# Nanobody substitutions against ribosomal protein L7ae

The target, 50S ribosomal protein L7ae from a Clostridiaceae bacterium: MTAKHNKERPVEAEMTPKRVLSFIGLAAKAGKIVAGFDGVSMSIGQKTVKLVIIARDTSPGTAKKIESLCNNEHVPVYRFFEKDAIGDALGKSPKAIVAVTDDNFSKEIANKLDRLIRTMAE

The starting nanobody (VHH): QVQLVESGGSLVQPGGSLRLSCAASGRTSLIQAMGWFRQAPGKEREFVAAISLVTGVTNYADSAKGRFTLSRDNTKNTVYLQMNSLKPDDTAVYYCAAGGSFLKPNEEEGYAYWGQGTQVTVSS

Co-folded model of the target and the binder:
């Protein structure tokens, strides 16, 4: 009987920034992403936005403006990733702000982000 | 602004159970995370548990894992800490906290709003 070495070894933490960004890219290909300050601001006002991500390297003034809009419309907001990472996930130039306009994609992205944050806090 | 009110703190024997509640009111759209911290006499306040108000994802301190359960109601305005198998080391003032993001769930700096605390005493 051969030993079962490593077969029952604990699995590494499952959620990574790359996995979340890849899923955001999928949402973009499905047409469920709006990017950029003006587009996101307009979409929040039209009440089509379900979740917003603001890159951590976004200027404080821009971030506060978007956060205020999200708070007024009860839209969850996350400060996560950098502009370059978000742009790369969308196949675009660096993006400070993205909005998710689909309820199902929004719920999945939020869950992945919270699990990622929990892992980083451990 | 957001106000937090804790309740449920009590005197209980070792091995007993308590359920703490924290009700949030005011501009609750400002918060996306809630948590519990505790402070025993002569010690620094320490993290116990946190929950995302967006997703319900939870995180627990090692001392709480397996004994404490953090949950929320359907309105997301009230969170509950169910504490089982209580030990004398769990004696502390328990503070509810709320913050704008779940980004630093284990750290006091992640929470802008704090309750007044509720006393839990576990003694024979």
């Amino acid at each position: 009987m051969t030993a079962k070495h490593n077969k029952e070894r604990p699995v590494e933490a499952e959620m990574t920034p790359k996995r979340v960004l890849s899923f955001i890219g999928l949402a973009a290909k499905a047409g469920k992403i709006v990017a950029g300050f003006d587009g996101v601001s307009m979409s929040i006002g039209q009440k089509t936005v379900k979740l917003v991500i603001i890159a951590r390297d976004t200027s404080p003034g821009t971030a506060k403006k978007i956060e205020s809009l999200c708070n007024n419309e009860h839209v969850p907001v996350y400060r996560f990733f950098e502009k370059d990472a978000i742009g790369d996930a969308l196949g675009k130039s660096p993006k400070a702000i993205v909005a998710v306009t689909d309820d199902n994609f929004s719920k999945e992205i939020a869950n992945k982000l919270d699990r990622l944050i929990r892992t980083m806090a451990e | 602004q957001v106000q937090l009110v804790e309740s449920g703190g009590s005197l209980v024997q070792p091995g007993g159970s308590l359920r703490l509640s924290c009700a949030a009111s005011g501009r609750t759209s400002l918060i996306q995370a809630m948590g519990w911290f505790r402070q025993a006499p002569g010690k620094e306040r320490e993290f116990v548990a946190a929950i995302s108000l967006v997703t319900g994802v939870t995180n627990y301190a090692d001392s709480a894992k397996g004994r404490f359960t953090l949950s929320r109601d359907n309105t997301k305005n009230t969170v509950y800490l169910q504490m089982n198998s209580l030990k004398p080391d769990d004696t502390a003032v328990y503070y509810c906290a709320a913050g704008g993001s779940f980004l630093k769930p284990n750290e006091e700096e992640g929470y802008a709003y704090w309750g007044q605390g509720t006393q839990v005493t576990v003694s024979s």

The site spans the target's strand from Val77 to Phe80, the preceding stretch from Asn71 to Pro76, and a helix face from Ala110 to Ala121. Numbering is sequential along each chain, not an antibody scheme.

All structures and outcomes here are computed, not measured. Each variant is built on and compared with the incumbent, the best design so far.

## Q32R

Problem: If Q32R is adopted, is it worth keeping?

Solution: No, predicted binding declines sharply. In CDR1, Gln32 rests against target Pro76 and Val77 and hydrogen-bonds to the Val77 backbone. The variant has no reliable placement, perhaps because arginine is too long to reproduce that bond.

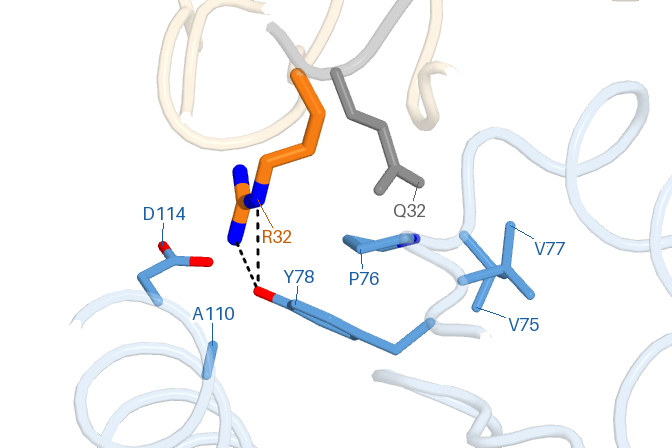
Q32R near target Pro76 and Val77, with the old side chain gray, the new one orange and target residues blue. In every panel, a dashed line is a polar contact in that particular model; the text counts only contacts that most of the models share.

## S29G and V54I

Problem: Were the binder to carry S29G and V54I, how would it fare?

Solution: Likely far worse than the incumbent. In CDR1, Ser29 bonds to the target's Asn71 backbone and touches its His74, while CDR2's Val54 meets target Pro76. No convincing complex forms; either the missing hydroxyl or the added bulk could be responsible.

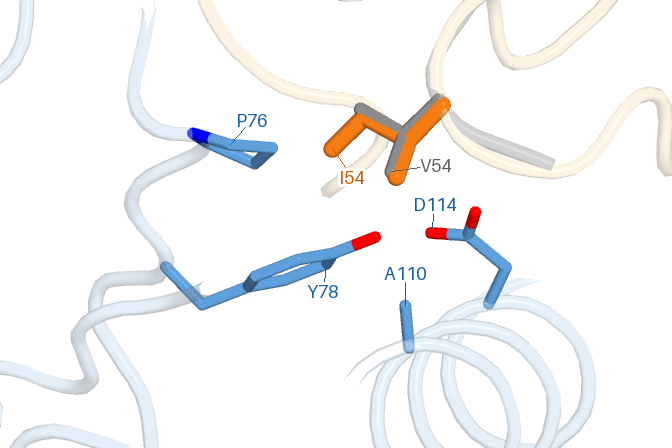
V54I, overlaid on the incumbent's pose, near target Pro76 and Tyr78.

## V57I

Problem: Up, down or flat: binding after V57I?

Solution: Far down, in the prediction. Val57 in CDR2 lies against target Asp114 and Arg118. One extra carbon leaves the binder's position uncertain, which those contacts do not explain.

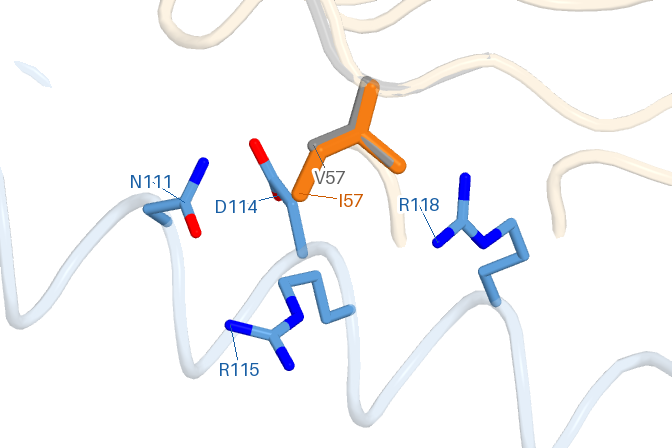
V57I, overlaid on the incumbent's pose, near target Asp114 and Arg118.

## N106I

Problem: Is N106I a good or bad idea for binding?

Solution: A bad idea, as modelled binding drops steeply. Asn106 in CDR3 hydrogen-bonds to the backbone of target Ala121. Isoleucine's side chain cannot, which may be why this variant finds no settled position.

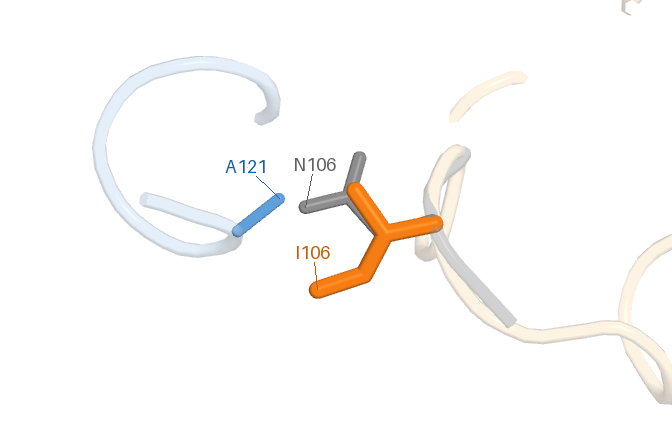
N106I, overlaid on the incumbent's pose, near target Ala121.

## R27K and Q32N

Problem: Is the variant with R27K and Q32N expected to bind worse?

Solution: Yes, much worse, with no dependable bound arrangement. Within CDR1, Arg27 only grazes target Asn72, whereas Gln32 bonds to target Val77. A shorter amide may not reach that backbone, though the two substitutions cannot be separated.

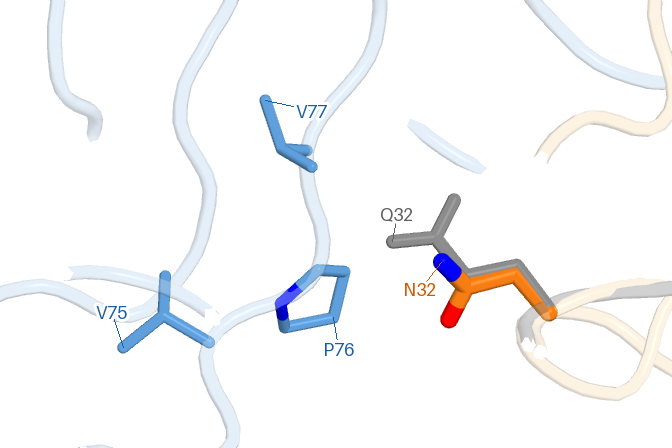
Q32N, overlaid on the incumbent's pose, near target Pro76 and Val77.

## S52G and N59K

Problem: Are S52G and N59K together favourable or unfavourable?

Solution: Strongly unfavourable for predicted binding. In CDR2, Ser52 hydrogen-bonds to target Asp114, and Asn59 leans on target Arg118. Glycine removes the hydroxyl and lysine brings like charges together, so either might account for the loss of a clear placement.

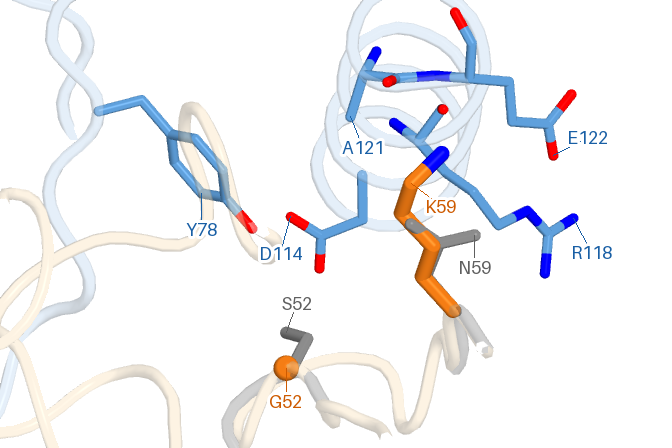
S52G and N59K, overlaid on the incumbent's pose, near target Asp114 and Arg118.

## P105I

Problem: Is P105I worth keeping?

Solution: No, computed binding falls a long way. The ring of Pro105 in CDR3 sits against target Ile117 and Ala121. Isoleucine is also hydrophobic yet gives no trustworthy complex, suggesting that proline's shape or backbone restraint matters.

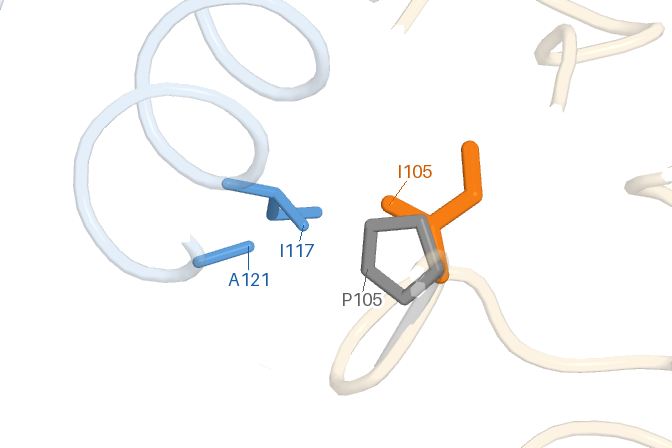
P105I, overlaid on the incumbent's pose, near target Ile117 and Ala121.

## T58Q

Problem: How does a binder carrying T58Q compare with the incumbent?

Solution: It is likely far worse, and its placement is unresolved. Thr58 in CDR2 bonds to target Arg118 through its own backbone. Glutamine has the same backbone atoms, so this contact leaves the result unexplained.

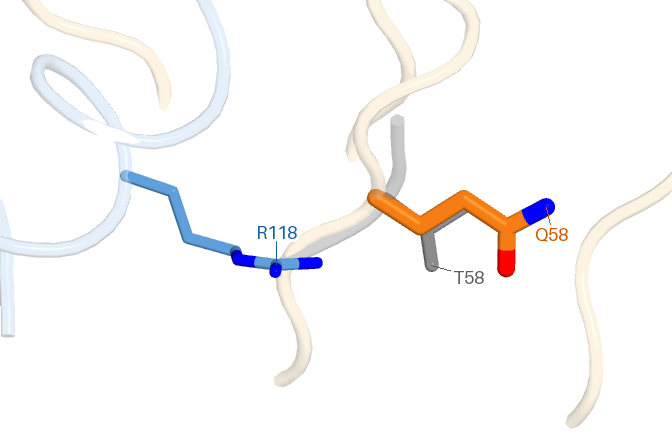
T58Q, overlaid on the incumbent's pose, near target Arg118.

## S29L

Problem: Does binding go up, go down or stay flat after S29L?

Solution: Predicted binding goes sharply down, with no secure fit. Leucine cannot replace the hydrogen bond from binder Ser29 to the target's Asn71 backbone, and may crowd target His74. A small polar residue seems to suit this spot.

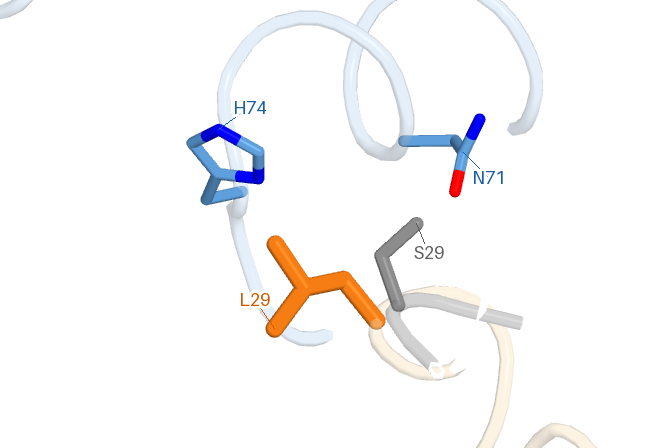
S29L near target Asn71 and His74.

## V54S

Problem: What about V54S: good idea or bad?

Solution: Bad, since expected affinity drops heavily. Binder Val54 offers a nonpolar surface to the ring of target Pro76. Serine is smaller and polar, which may explain why the variant cannot be placed reliably.

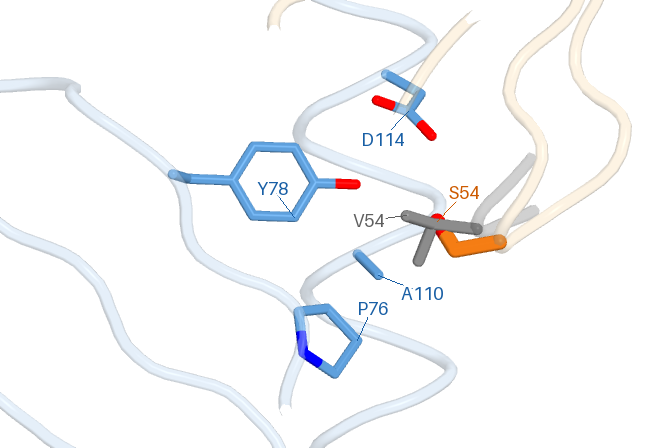
V54S, overlaid on the incumbent's pose, near target Pro76 and Tyr78.

## L30Y

Problem: Is the L30Y variant predicted to bind worse?

Solution: Yes, far worse. Leu30 in CDR1 rests on target Asn71. With tyrosine no clear binding mode emerges, possibly because its rigid ring fits poorly against that helix. The starting design remains the incumbent.

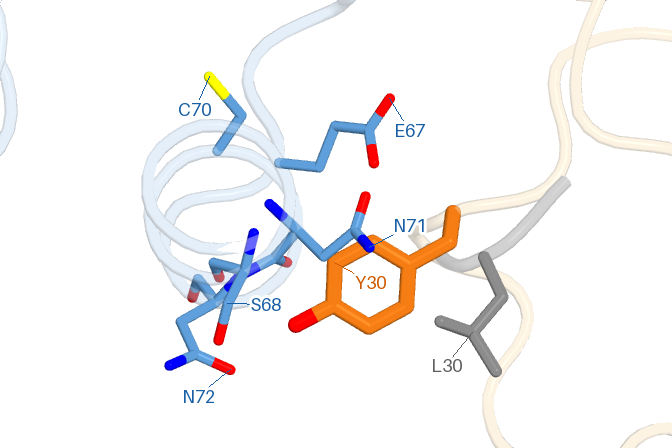
L30Y, overlaid on the incumbent's pose, near target Asn71 and Asn72.

## T55S

Problem: Is T55S favourable or unfavourable?

Solution: Strongly favourable for predicted binding, and this variant becomes the incumbent. Like threonine, Ser55 in CDR2 nestles against target Ala110, Asn111 and Asp114 and hydrogen-bonds to that aspartate. Elsewhere, binder Val54 gains contact with target Tyr78, while binder Leu30 loses target Asn71.

Dropping a methyl group while keeping the hydroxyl may let the loop settle more comfortably. The contacts alone do not explain so large a gain.

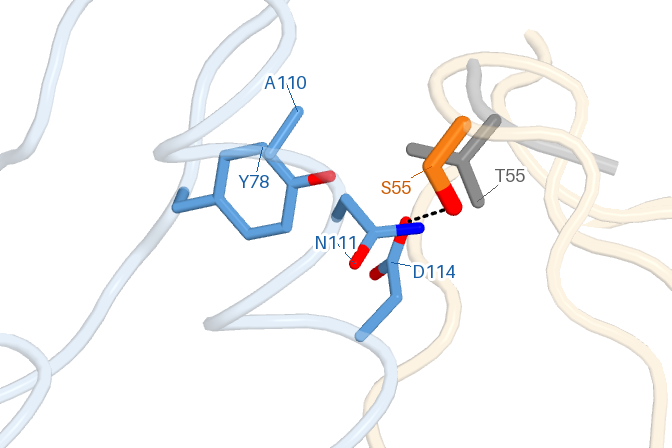
T55S near target Tyr78, Ala110, Asn111 and Asp114.

## N59D

Problem: If N59D is added, does it earn its place?

Solution: No, modelled binding declines greatly. Binder Asp59 lies against target Arg118 just as asparagine does, but no salt bridge appears. Perhaps the carboxylate sheds water without a compensating bond; an opposite charge nearby does not guarantee a gain.

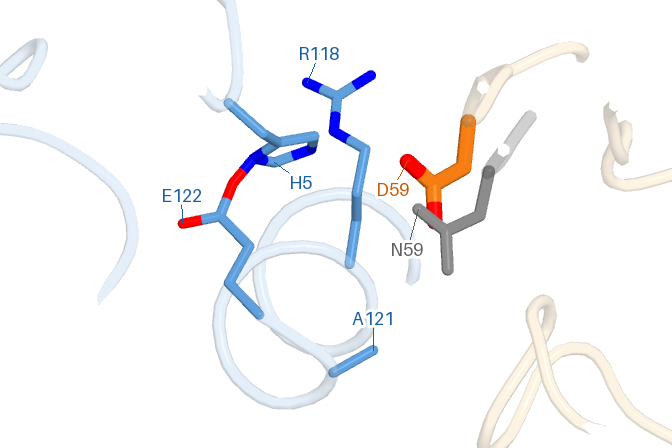
N59D near target Arg118, Ala121 and Glu122.

## F102H and L103E

Problem: With F102H and L103E, how does the binder fare?

Solution: Likely better than the incumbent, so both are carried forward alongside T55S. Before the change, CDR3's Phe102 contacts target Asp114 and Ile117, and its Leu103 contacts target Phe80 and Ile117. Afterwards, His102 only brushes Ile117, while Glu103 keeps Phe80 and forms a salt bridge with target Arg56.

Binder Ser101 also gains hydrogen bonds to the backbones of target Val77 and Arg79, and binder Leu30 regains target Asn71. The new polar bonds plausibly outweigh the lost hydrophobic packing, but neither substitution can be credited alone.

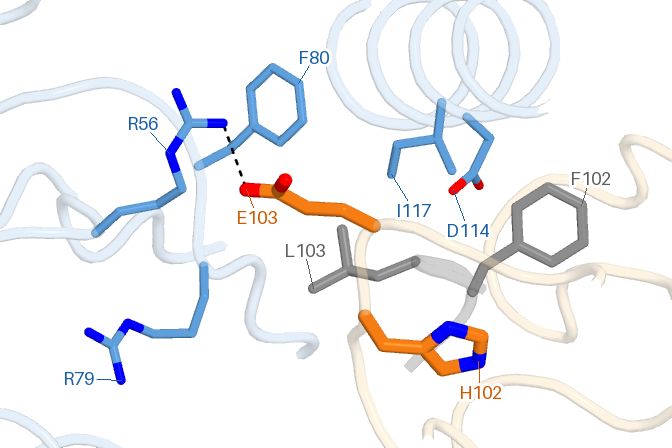
F102H and L103E near target Arg56, Phe80 and Ile117.

## Q32I and V57N

Problem: Up, down or flat after Q32I and V57N?

Solution: Computed binding is far down, with no well-defined complex. Isoleucine cannot make binder Gln32's bond to target Val77. Asparagine puts a polar group where binder Val57 meets target Asp114, Arg115 and Arg118. Either change could contribute.

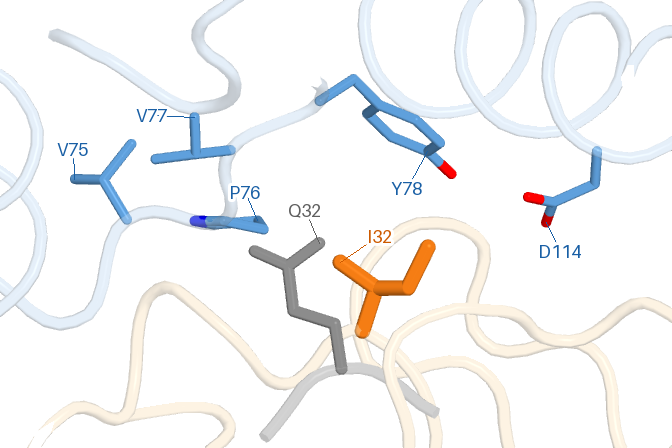
Q32I near target Pro76, Val77 and Tyr78.

## V57I on the current incumbent

Problem: Is V57I a good or bad idea in this background?

Solution: Neither, really; predicted binding holds steady and the incumbent stays. Binder Ile57 keeps valine's contacts with target Asp114, Arg115 and Arg118, while binder Ser55 loses touch with target Asn111. The same substitution fares far worse in the starting design, so its effect appears to depend on the surrounding sequence.

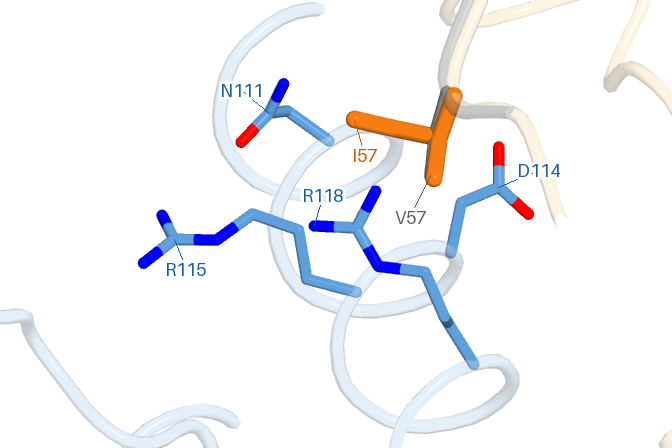
V57I near target Asn111, Asp114, Arg115 and Arg118.

## N59M and N106G

Problem: Is the variant with N59M and N106G expected to bind worse?

Solution: No, about equally, and neither substitution is kept. Binder Met59 retains target Arg118 and also reaches target Ala121. Binder Asn106 by now only skims Ala121, so there may be little to lose with glycine, which makes no lasting contact. Binder Arg27 gains a hydrogen bond to target Asn72, without a net benefit.

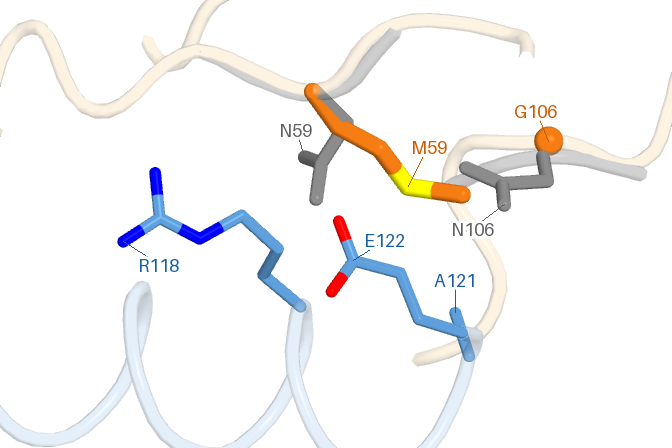
N59M and N106G near target Arg118 and Ala121.

## What the target wants

The best design carries T55S, F102H and L103E. It is predicted to bind far better than the start, with a confidently modelled interface.

Its sequence: QVQLVESGGSLVQPGGSLRLSCAASGRTSLIQAMGWFRQAPGKEREFVAAISLVSGVTNYADSAKGRFTLSRDNTKNTVYLQMNSLKPDDTAVYYCAAGGSHEKPNEEEGYAYWGQGTQVTVSS

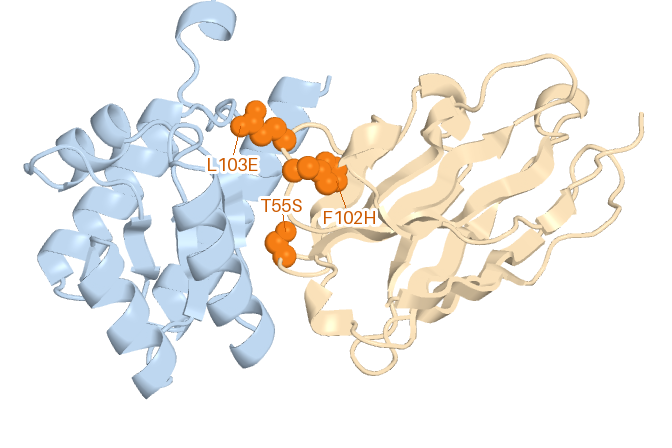
The final complex, with the target pale blue, the binder pale orange and side chains that differ from the start as orange spheres.

In CDR1, the predictions favour side chains that bond to exposed target backbone: Ser29 for target Asn71 and Gln32 for target Val77. Between them, binder position 30 prefers leucine to tyrosine.

In CDR2, they favour small hydroxyl residues, Ser52 and especially Ser55, around target Asp114. Nonpolar Val54 covers target Pro76, while binder Val57, Asn59 and the Thr58 backbone engage target Arg118.

In CDR3, they favour Pro105 against the target helix and His102 with Glu103 as a pair. That combination places an acid beside target Arg56, with binder Ser101 bonded to the target strand.

They argue against arginine at binder position 32, leucine at 29, serine at 54, glutamine at 58, aspartate at 59 and isoleucine at 105 or 106. Binder positions 57, 59 and 106 tolerate some change in the final background, but with no predicted gain.